The target is a bacterial DUF1508 domain-containing protein.

Target sequence: MFEVFQSESTGKFYFRLKAGNGEVILQSQAYKDKSGALNGVESVKKNGASEDNFETKEAANGKGYFLLKAGNGQTIGQSQQYKTASGLKNGIQSIIKNSGGEVKDLTA

Starting nanobody, numbered sequentially rather than by an antibody scheme: EVQLLESGGGEVQPGGSLRLSCAASGFDIEVDWMSWYRQAPGKQREWVSTIGFEGKIKYAESVKGRFTISRDNAKNTLYLQMSSLRAEDTAVYYCATEGWRPGSRGRNDIHEYWGQGTLVTVKP

Predicted structure:
Amino acid sequence: MFEVFQSESTGKFYFRLKAGNGEVILQSQAYKDKSGALNGVESVKKNGASEDNFETKEAANGKGYFLLKAGNGQTIGQSQQYKTASGLKNGIQSIIKNSGGEVKDLTA
Amino acid sequence: EVQLLESGGGEVQPGGSLRLSCAASGFDIEVDWMSWYRQAPGKQREWVSTIGFEGKIKYAESVKGRFTISRDNAKNTLYLQMSSLRAEDTAVYYCATEGWRPGSRGRNDIHEYWGQGTLVTVKP
């Protein structure tokens, strides 16, 4: 399930993707308005079904994470941090499984 | 512009406590992985703790049970509560972003941002 929300601190809009257990598995960039965040959700639906669109990274603390890329190479969102390579792989599969989910607009 | 400003450092006796703060501006700490690092004189910078989405928390083994990372999303402020302090905890403490951000040159590269640091001195 996708959630669209607005920051009380900055007023920016975001989306996040949740797995069936409620865990956030992908977190978007900031958007100026809700339509930008909704377009970002559509980009996840388009690109998040293919392993080829994920780029793995290492954070400064040594933990692994991944980015989901659009067809133009832009980053759509980032994952949780994972301690192990198998955890990171499972995280990618969770995105693929959940990328076609419904959208809940928390800003209404 | 992203800014991180640490405060709360000082001198403390062994066994004492301090609370560090990191005021963030230019982004929402709620949607990022935020970390504390420290650097003792003559040593490499070392990771201390990280807090991420949904308040997921990780600690370095050396500080587990003594340090608590937290945040206040409404104040956009990260905290490190330190207790049972020891001489080996003496260091400059930095807060930092861990996650991906669009680059200032229009690239989708990770931009790590760091504060200037706050000194914690635990007396011998």

All structures and effects on binding described here come from computation, not from experiment.

## Candidate 1: V31Y+W100F+N108Y

In the starting nanobody, which is the first parent, V31 of CDR1 rests against target F5, Y14 and Q27. In CDR3, W100 contacts target Q29, L67, T75, G77 and Q78, and N108 touches target T75. Together the substitutions leave predicted binding about the same, so the parent stays. Y31 keeps the valine's partners, Y108 moves to target Q29, and F100 trades target L67 for S28 while losing a backbone hydrogen bond to Q78. Gains and losses may roughly cancel.

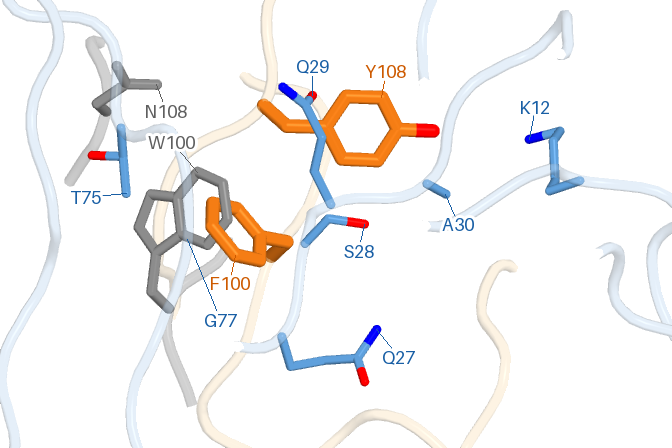
W100F and N108Y near target S28, Q29 and T75, with the parent overlaid on the new pose, old side chains gray, new ones orange and target residues blue. Dashes in these pictures mark polar contacts in a single prediction; the text goes by what most predictions agree on, which may be fewer bonds.

## Candidate 2: D28L+E98V+W100Q

Binder D28, in CDR1, hydrogen-bonds to target S7, T10 and Y14. In CDR3, E98 bonds to the backbone of target A60, and W100 covers the surface around target G77. The combination is predicted to impair binding severely, and the model finds no reliable placement for the nanobody. Removing polar bonds and a broad ring at once may cost too much, though the individual effects cannot be separated.

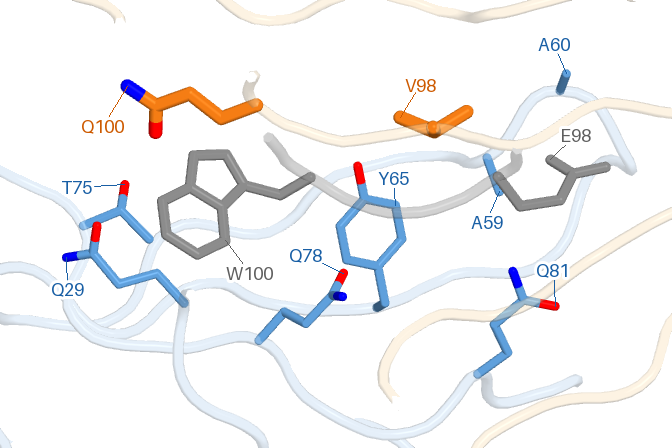
W100Q and E98V superimposed on the parent's pose, near target Q29, A60, Y65 and Q78.

## Candidate 3: V31Y

Here the only change is to the binder valine that touches target F5, Y14 and Q27. By the model, the candidate is about as likely to bind as the parent, and it is not adopted. Tyrosine meets the same target residues, while contacts elsewhere come and go. The larger ring appears to fit without offering anything more than valine does.

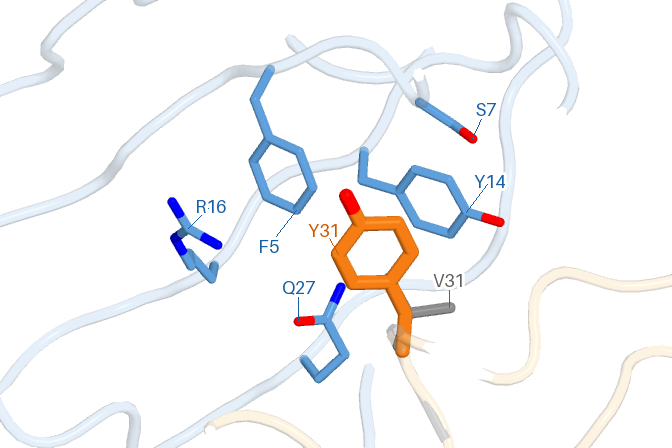
V31Y beside target F5, Y14 and Q27.

## Candidate 4: V31T+K56Q

Binder V31 lies against the aromatic rings of target F5 and Y14, while K56, in CDR2, forms a salt bridge with target E23 and touches Q80. The pair of substitutions is predicted to impair binding. T31 preserves the valine's contacts, but neutral Q56 loses the salt bridge and only grazes target Q80. The missing charge is a plausible cause, although a hydroxyl against aromatic rings could also contribute.

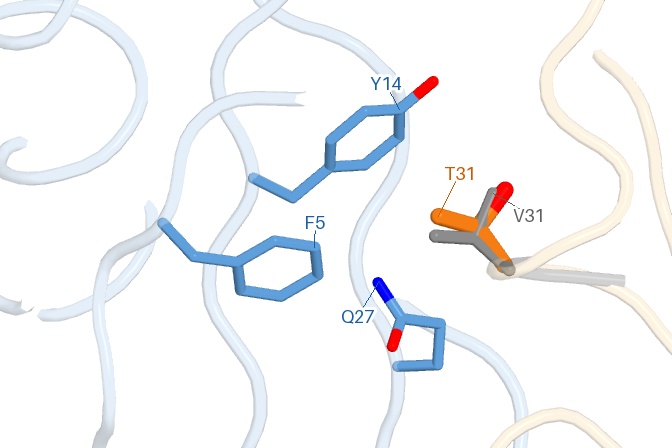
V31T with target F5, Y14 and Q27.

## Candidate 5: W33D+N108S

Binder W33, in CDR1, leans on target Q80 and Q81, and binder N108 meets target T75. This candidate is far less likely to bind, by the model. No dependable complex emerges, so its contacts cannot be read. One possibility is that aspartate, being small and costly to strip of water, is a poor replacement for the tryptophan's broad surface; the share due to N108S is unknown.

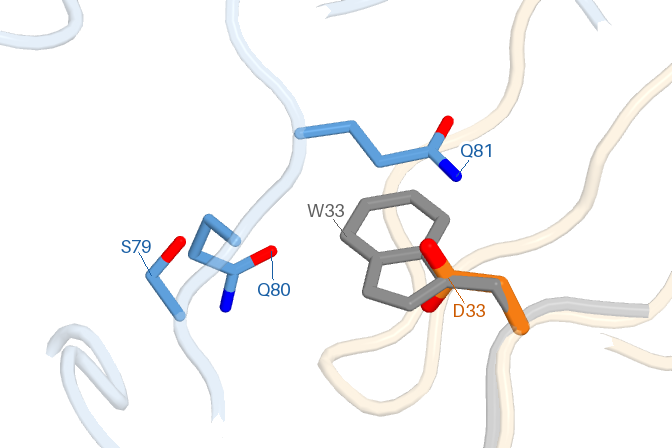
W33D overlaid on the parent's pose, next to target S79, Q80 and Q81.

## Candidate 6: W33F+K58E

The binder's W33 contacts target Q80 and Q81, and its K58, in CDR2, lies against target K63. The substitutions are predicted to impair binding. Yet F33 reaches along target Q78 to Q81, and E58 forms salt bridges with target K63 and K83. These local gains do not explain the result. Losses elsewhere may matter, including the packing of binder Y37 against target N61 and binder I110 against target K57.

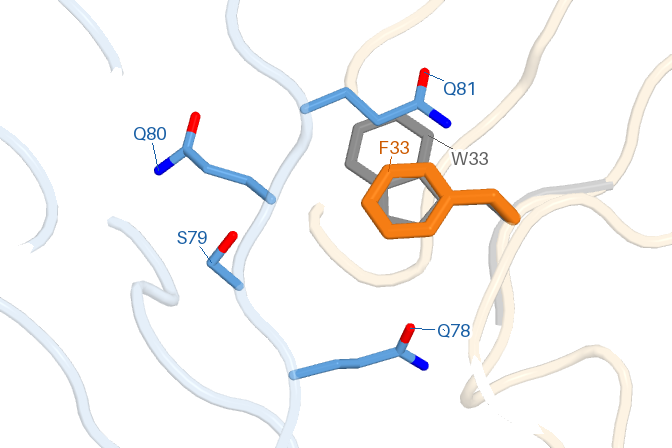
W33F alongside target Q78 to Q81.

## Candidate 7: W33Y+E98L+R101P

Binder W33 rests on target Q80 and Q81, and binder E98 contacts target A60 and N61. R101, in CDR3, has no steady partner. This combination is predicted to improve binding and becomes the parent.

Y33 keeps the packing and adds a hydrogen bond to the backbone of target Q81. L98 settles against target Y65, an aromatic surface that plausibly suits leucine better than a carboxylate. P101 makes no lasting contact, though proline may stiffen the loop. Any of the three could contribute to the gain.

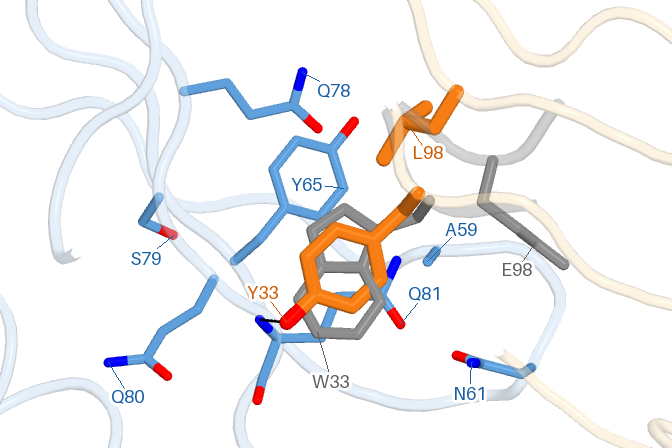
E98L and W33Y near target Y65, Q80 and Q81.

## Candidate 8: Y33L

The new parent's Y33 touches target Q80 and Q81 and bonds to the Q81 backbone. With leucine in its place, predicted binding is essentially unchanged, and tyrosine is retained. L33 touches only target Q81 and lacks the hydrogen bond. This suggests that neither the bond nor an aromatic ring is essential here.

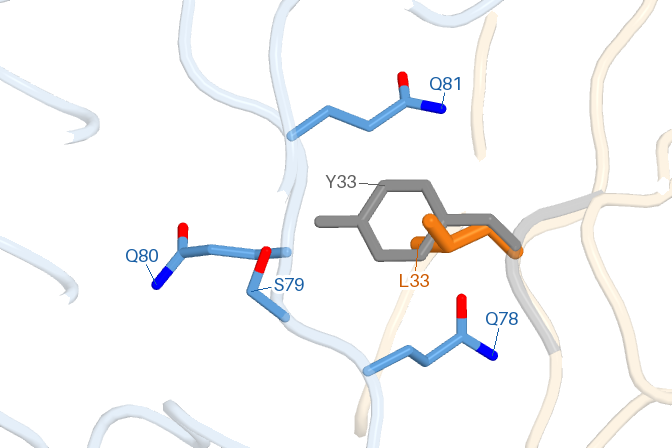
Y33L facing target Q78 to Q81.

## Candidate 9: V31Y+E112R

Binder V31 contacts target F5, Y14 and Q27. E112, in CDR3, lies against target A59 and A60 and bonds to the A60 backbone. The model makes this candidate much less likely to bind. Y31 keeps its partners, but R112 scarcely reaches target A60, the nanobody shifts, and framework Y37 loses its hold on target N61. Because V31Y alone is neutral in the starting design, the charge reversal is the likelier cause.

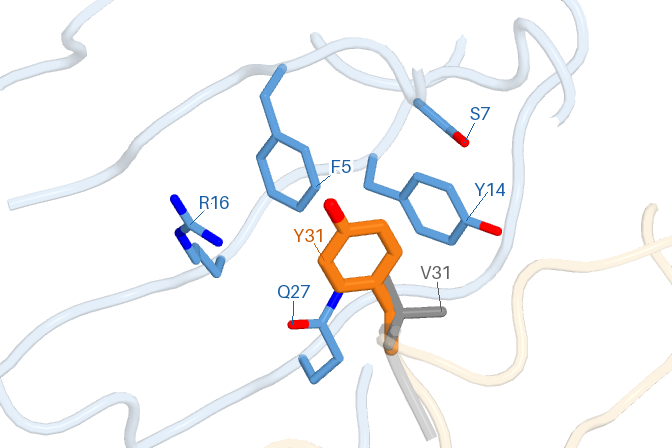
V31Y among target F5, Y14, R16 and Q27.

## Candidate 10: D28A

In this parent, D28 hydrogen-bonds to target S7, S9, T10 and Y14. Shortening it to alanine is predicted to impair binding. A28 retains only packing against target Y14, and a new bond from binder E30 to target S7 apparently does not compensate. The aspartate's partners all carry hydroxyl groups, so the site probably favors a carboxylate that can accept their hydrogen bonds.

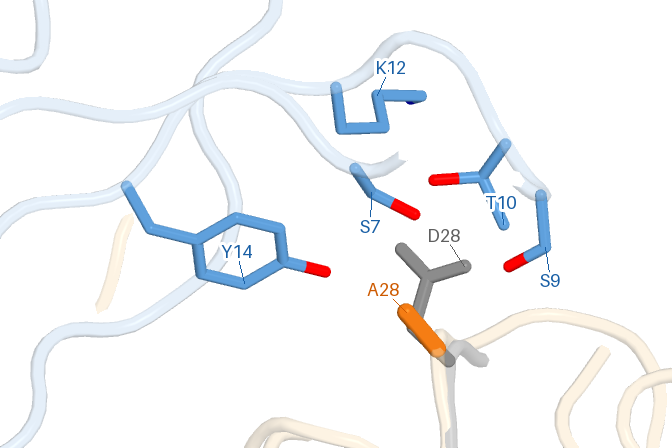
D28A beside target S7, S9, T10 and Y14.

## Candidate 11: F53M

Binder F53, in CDR2, spans target V24, Q27 and the stretch from Q78 to Q80. The methionine variant is less likely to bind, by the model. M53 keeps most of these partners but loses target Q78. Both side chains are hydrophobic, so shape is the likely difference: a flat, rigid ring may fill this space better than a flexible chain.

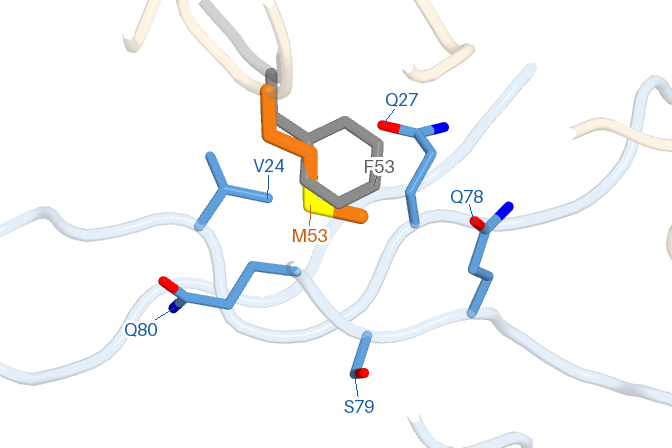
F53M with target V24, Q27 and Q78 to Q80.

## Candidate 12: K56Q+L98E

Binder K56 pairs with target E23, and binder L98 rests on target Y65. Changing both is predicted to impair binding greatly. Q56 only brushes the target, while the restored E98 leaves target Y65 to hydrogen-bond with A60, N61 and Q81. Binder E54 also loses its salt bridges to target R16 and K18. The new hydrogen bonds seem insufficient to repay the lost charge pairs and nonpolar packing, though neither substitution is tested alone.

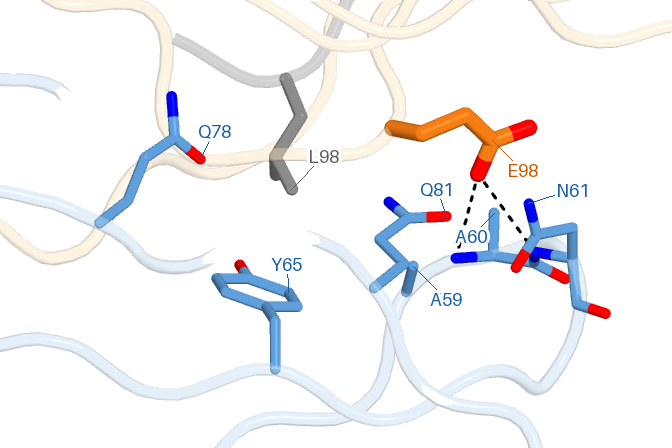
L98E near target A60, N61, Y65 and Q81.

## Candidate 13: W100T+N108L

The parent's W100 covers target S28, Q29, T75 and G77, and its N108 bonds to the backbone of target T75. By the model, this candidate is less likely to bind. T100 has no steady contact, while L108 bonds through its own backbone to target K69 and T75. Threonine is probably too short to reach the surface that the ring covers.

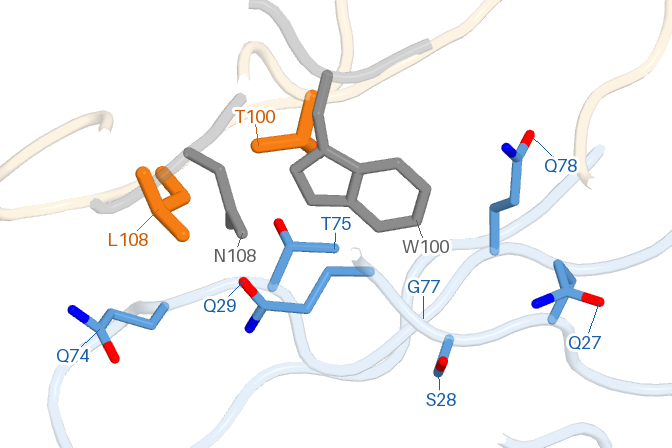
W100T and N108L near target S28, Q29, T75 and G77.

## Candidate 14: D28A+K56I+I110V

Binder D28 bonds to the hydroxyl cluster around target T10, binder K56 pairs with target E23, and I110, in CDR3, touches target L67. The three substitutions are predicted to impair binding severely, leaving no trustworthy pose to inspect. D28A is already unfavorable alone, and removing a positive charge and shortening a nonpolar side chain may add to that cost.

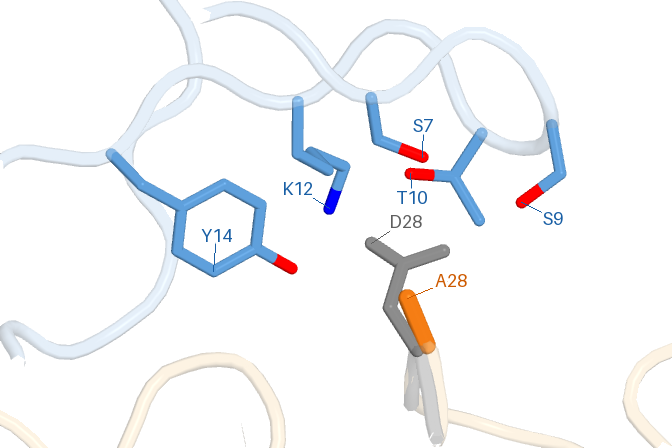
D28A placed on the parent's pose, with target S7, S9, T10 and Y14.

## Candidate 15: D28H+W100L+R107L

Binder D28 engages the target's hydroxyl cluster, binder W100 lies over target Q29 and G77, and R107, in CDR3, just grazes target Q74. The resulting nanobody is far less likely to bind, by the model, and cannot be placed with confidence. Histidine may fail to reproduce the aspartate's bonds, and leucine the ring's flat surface, but there are no reliable contacts to confirm either idea.

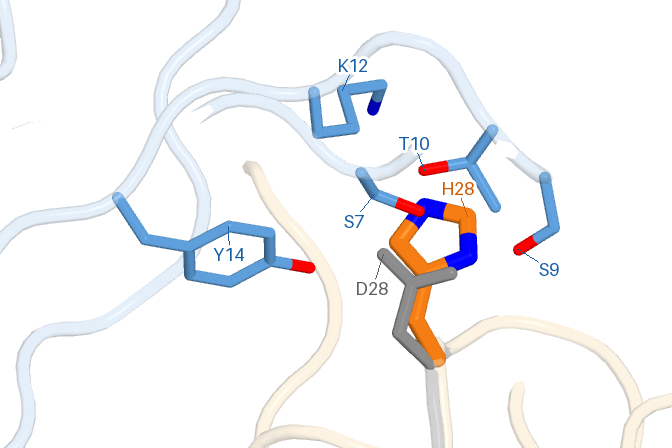
D28H superimposed on the parent's pose, near target S7, T10, K12 and Y14.

## Candidate 16: E54N

Binder E54, in CDR2, forms salt bridges with target R16 and K18 and touches V24, but it also sits near the like charge of target E3. Asparagine here is predicted to improve binding, and this candidate becomes the parent.

N54 gives up those contacts and hydrogen-bonds to target Q80, while binder T50 regains a bond to target N61. Salt bridges can be worth little once the cost of displacing water is paid, so relief from repulsion and the new bonds may outweigh their loss.

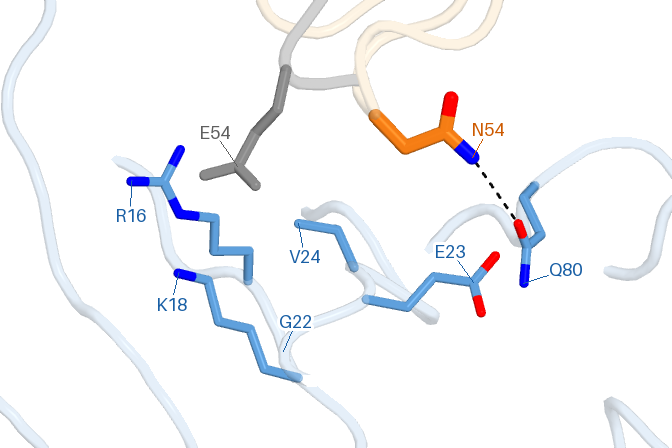
E54N among target R16, K18, V24 and Q80.

## Candidate 17: W100F+I110L

Binder W100 now contacts target S28, Q29, T75, G77 and Q78, and binder I110 touches target L67 and Q78. By the model, the candidate is more likely to bind, so both substitutions pass into the new parent.

F100 keeps all the tryptophan's partners, L110 additionally reaches target Y65, and the backbone of binder V31 gains a bond to target Q78. Leucine's different branching may fit the nonpolar patch better while the smaller ring still suffices, but the gain belongs to the pair.

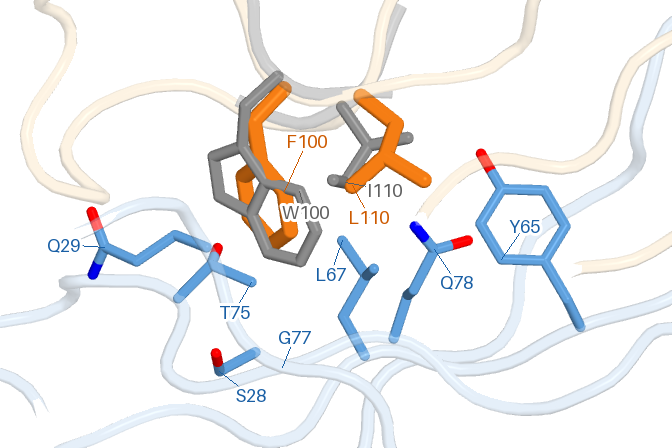
W100F and I110L with target Q29, Y65, L67, G77 and Q78.

## Candidate 18: E112D

Binder E112 touches target A60 and hydrogen-bonds to its backbone. Aspartate, with the same charge but one less methylene group, is predicted to impair binding. D112 hardly reaches target A60, and the binder's framework residues Y37 and W114 also lose their packing there. Reach, and not charge alone, appears to matter.

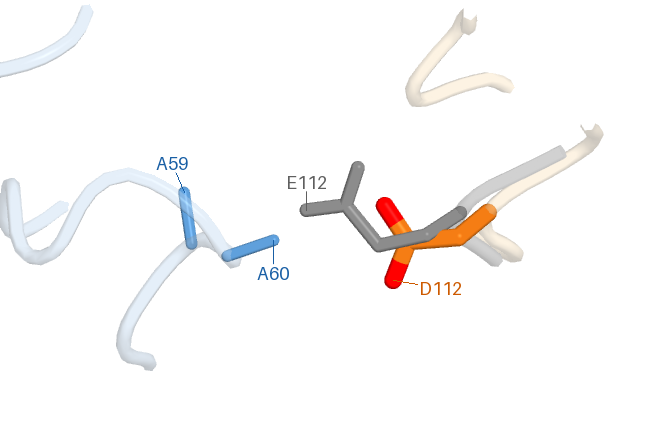
E112D beside target A59 and A60.

## Candidate 19: V31F+F53Y

Binder V31 rests on target F5, Y14 and Q27 and bonds through its backbone to target Q78. Binder F53 contacts target V24, Q27, Q78 and S79. Enlarging both is predicted to impair binding greatly. F31 keeps the packing but loses the backbone bond, and binder N76 leaves target S9, whereas Y53 adds bonds to the backbone of target S79 and Q80. These contacts do not account for so large a decline, although two bulkier residues around target Q27 might cause crowding.

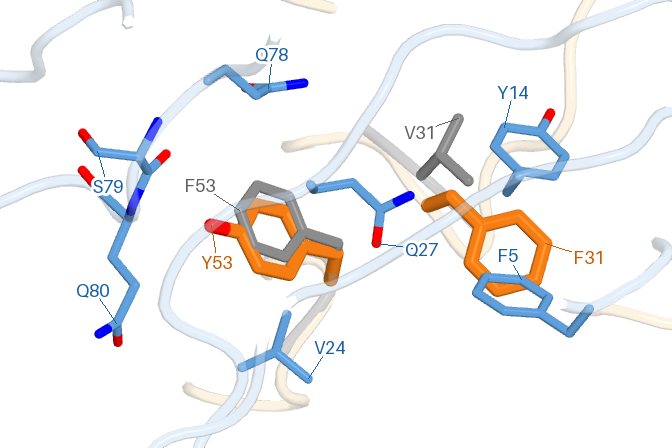
F53Y and V31F near target F5, Y14, V24, Q27, S79 and Q80.

## The resulting design

Candidate 17 is the best design overall. It carries W33Y+E54N+E98L+W100F+R101P+I110L, has a confidently predicted interface, and is far more likely to bind than the starting nanobody, by the model.

Final sequence: EVQLLESGGGEVQPGGSLRLSCAASGFDIEVDYMSWYRQAPGKQREWVSTIGFNGKIKYAESVKGRFTISRDNAKNTLYLQMSSLRAEDTAVYYCATLGFPPGSRGRNDLHEYWGQGTLVTVKP

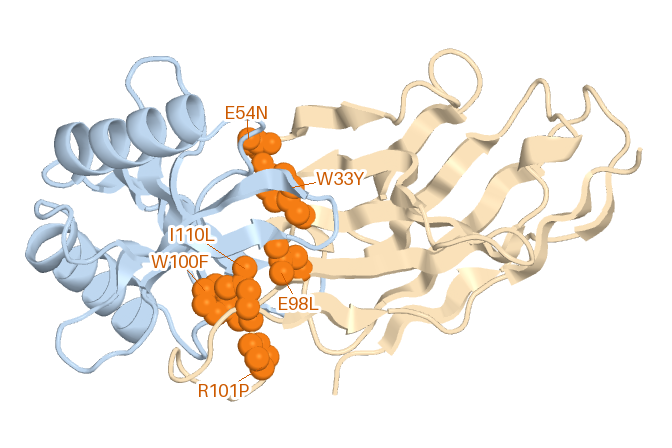
The whole final complex, with the target pale blue, the binder pale orange and side chains that differ from the start as orange spheres.

In CDR1, the predictions favor aspartate at 28 to accept hydrogen bonds from target S7, T10 and Y14. Valine suffices at 31, and either tyrosine or leucine serves at 33. In CDR2, they favor phenylalanine at 53, neutral asparagine over glutamate at 54, and probably lysine at 56 opposite target E23.

In CDR3, the favored combinations place leucines at 98 and 110 on the patch formed by target Y65 and L67, and an aromatic ring at 100 over target Q29 and G77. Glutamate at 112 has the length to reach target A60, in a loop also held by the binder's Y37, W47, T50 and W114.

The predictions argue against removing the carboxylate at binder position 28, replacing the ring at 53 with methionine, or shortening residue 112. Less directly, they disfavor a nonaromatic residue at 100, aspartate at 33, a neutral residue at 56, arginine at 112, and enlarging 31 and 53 together. On this surface they tend to reward side chains of suitable shape and reach more than additional salt bridges or hydrogen bonds.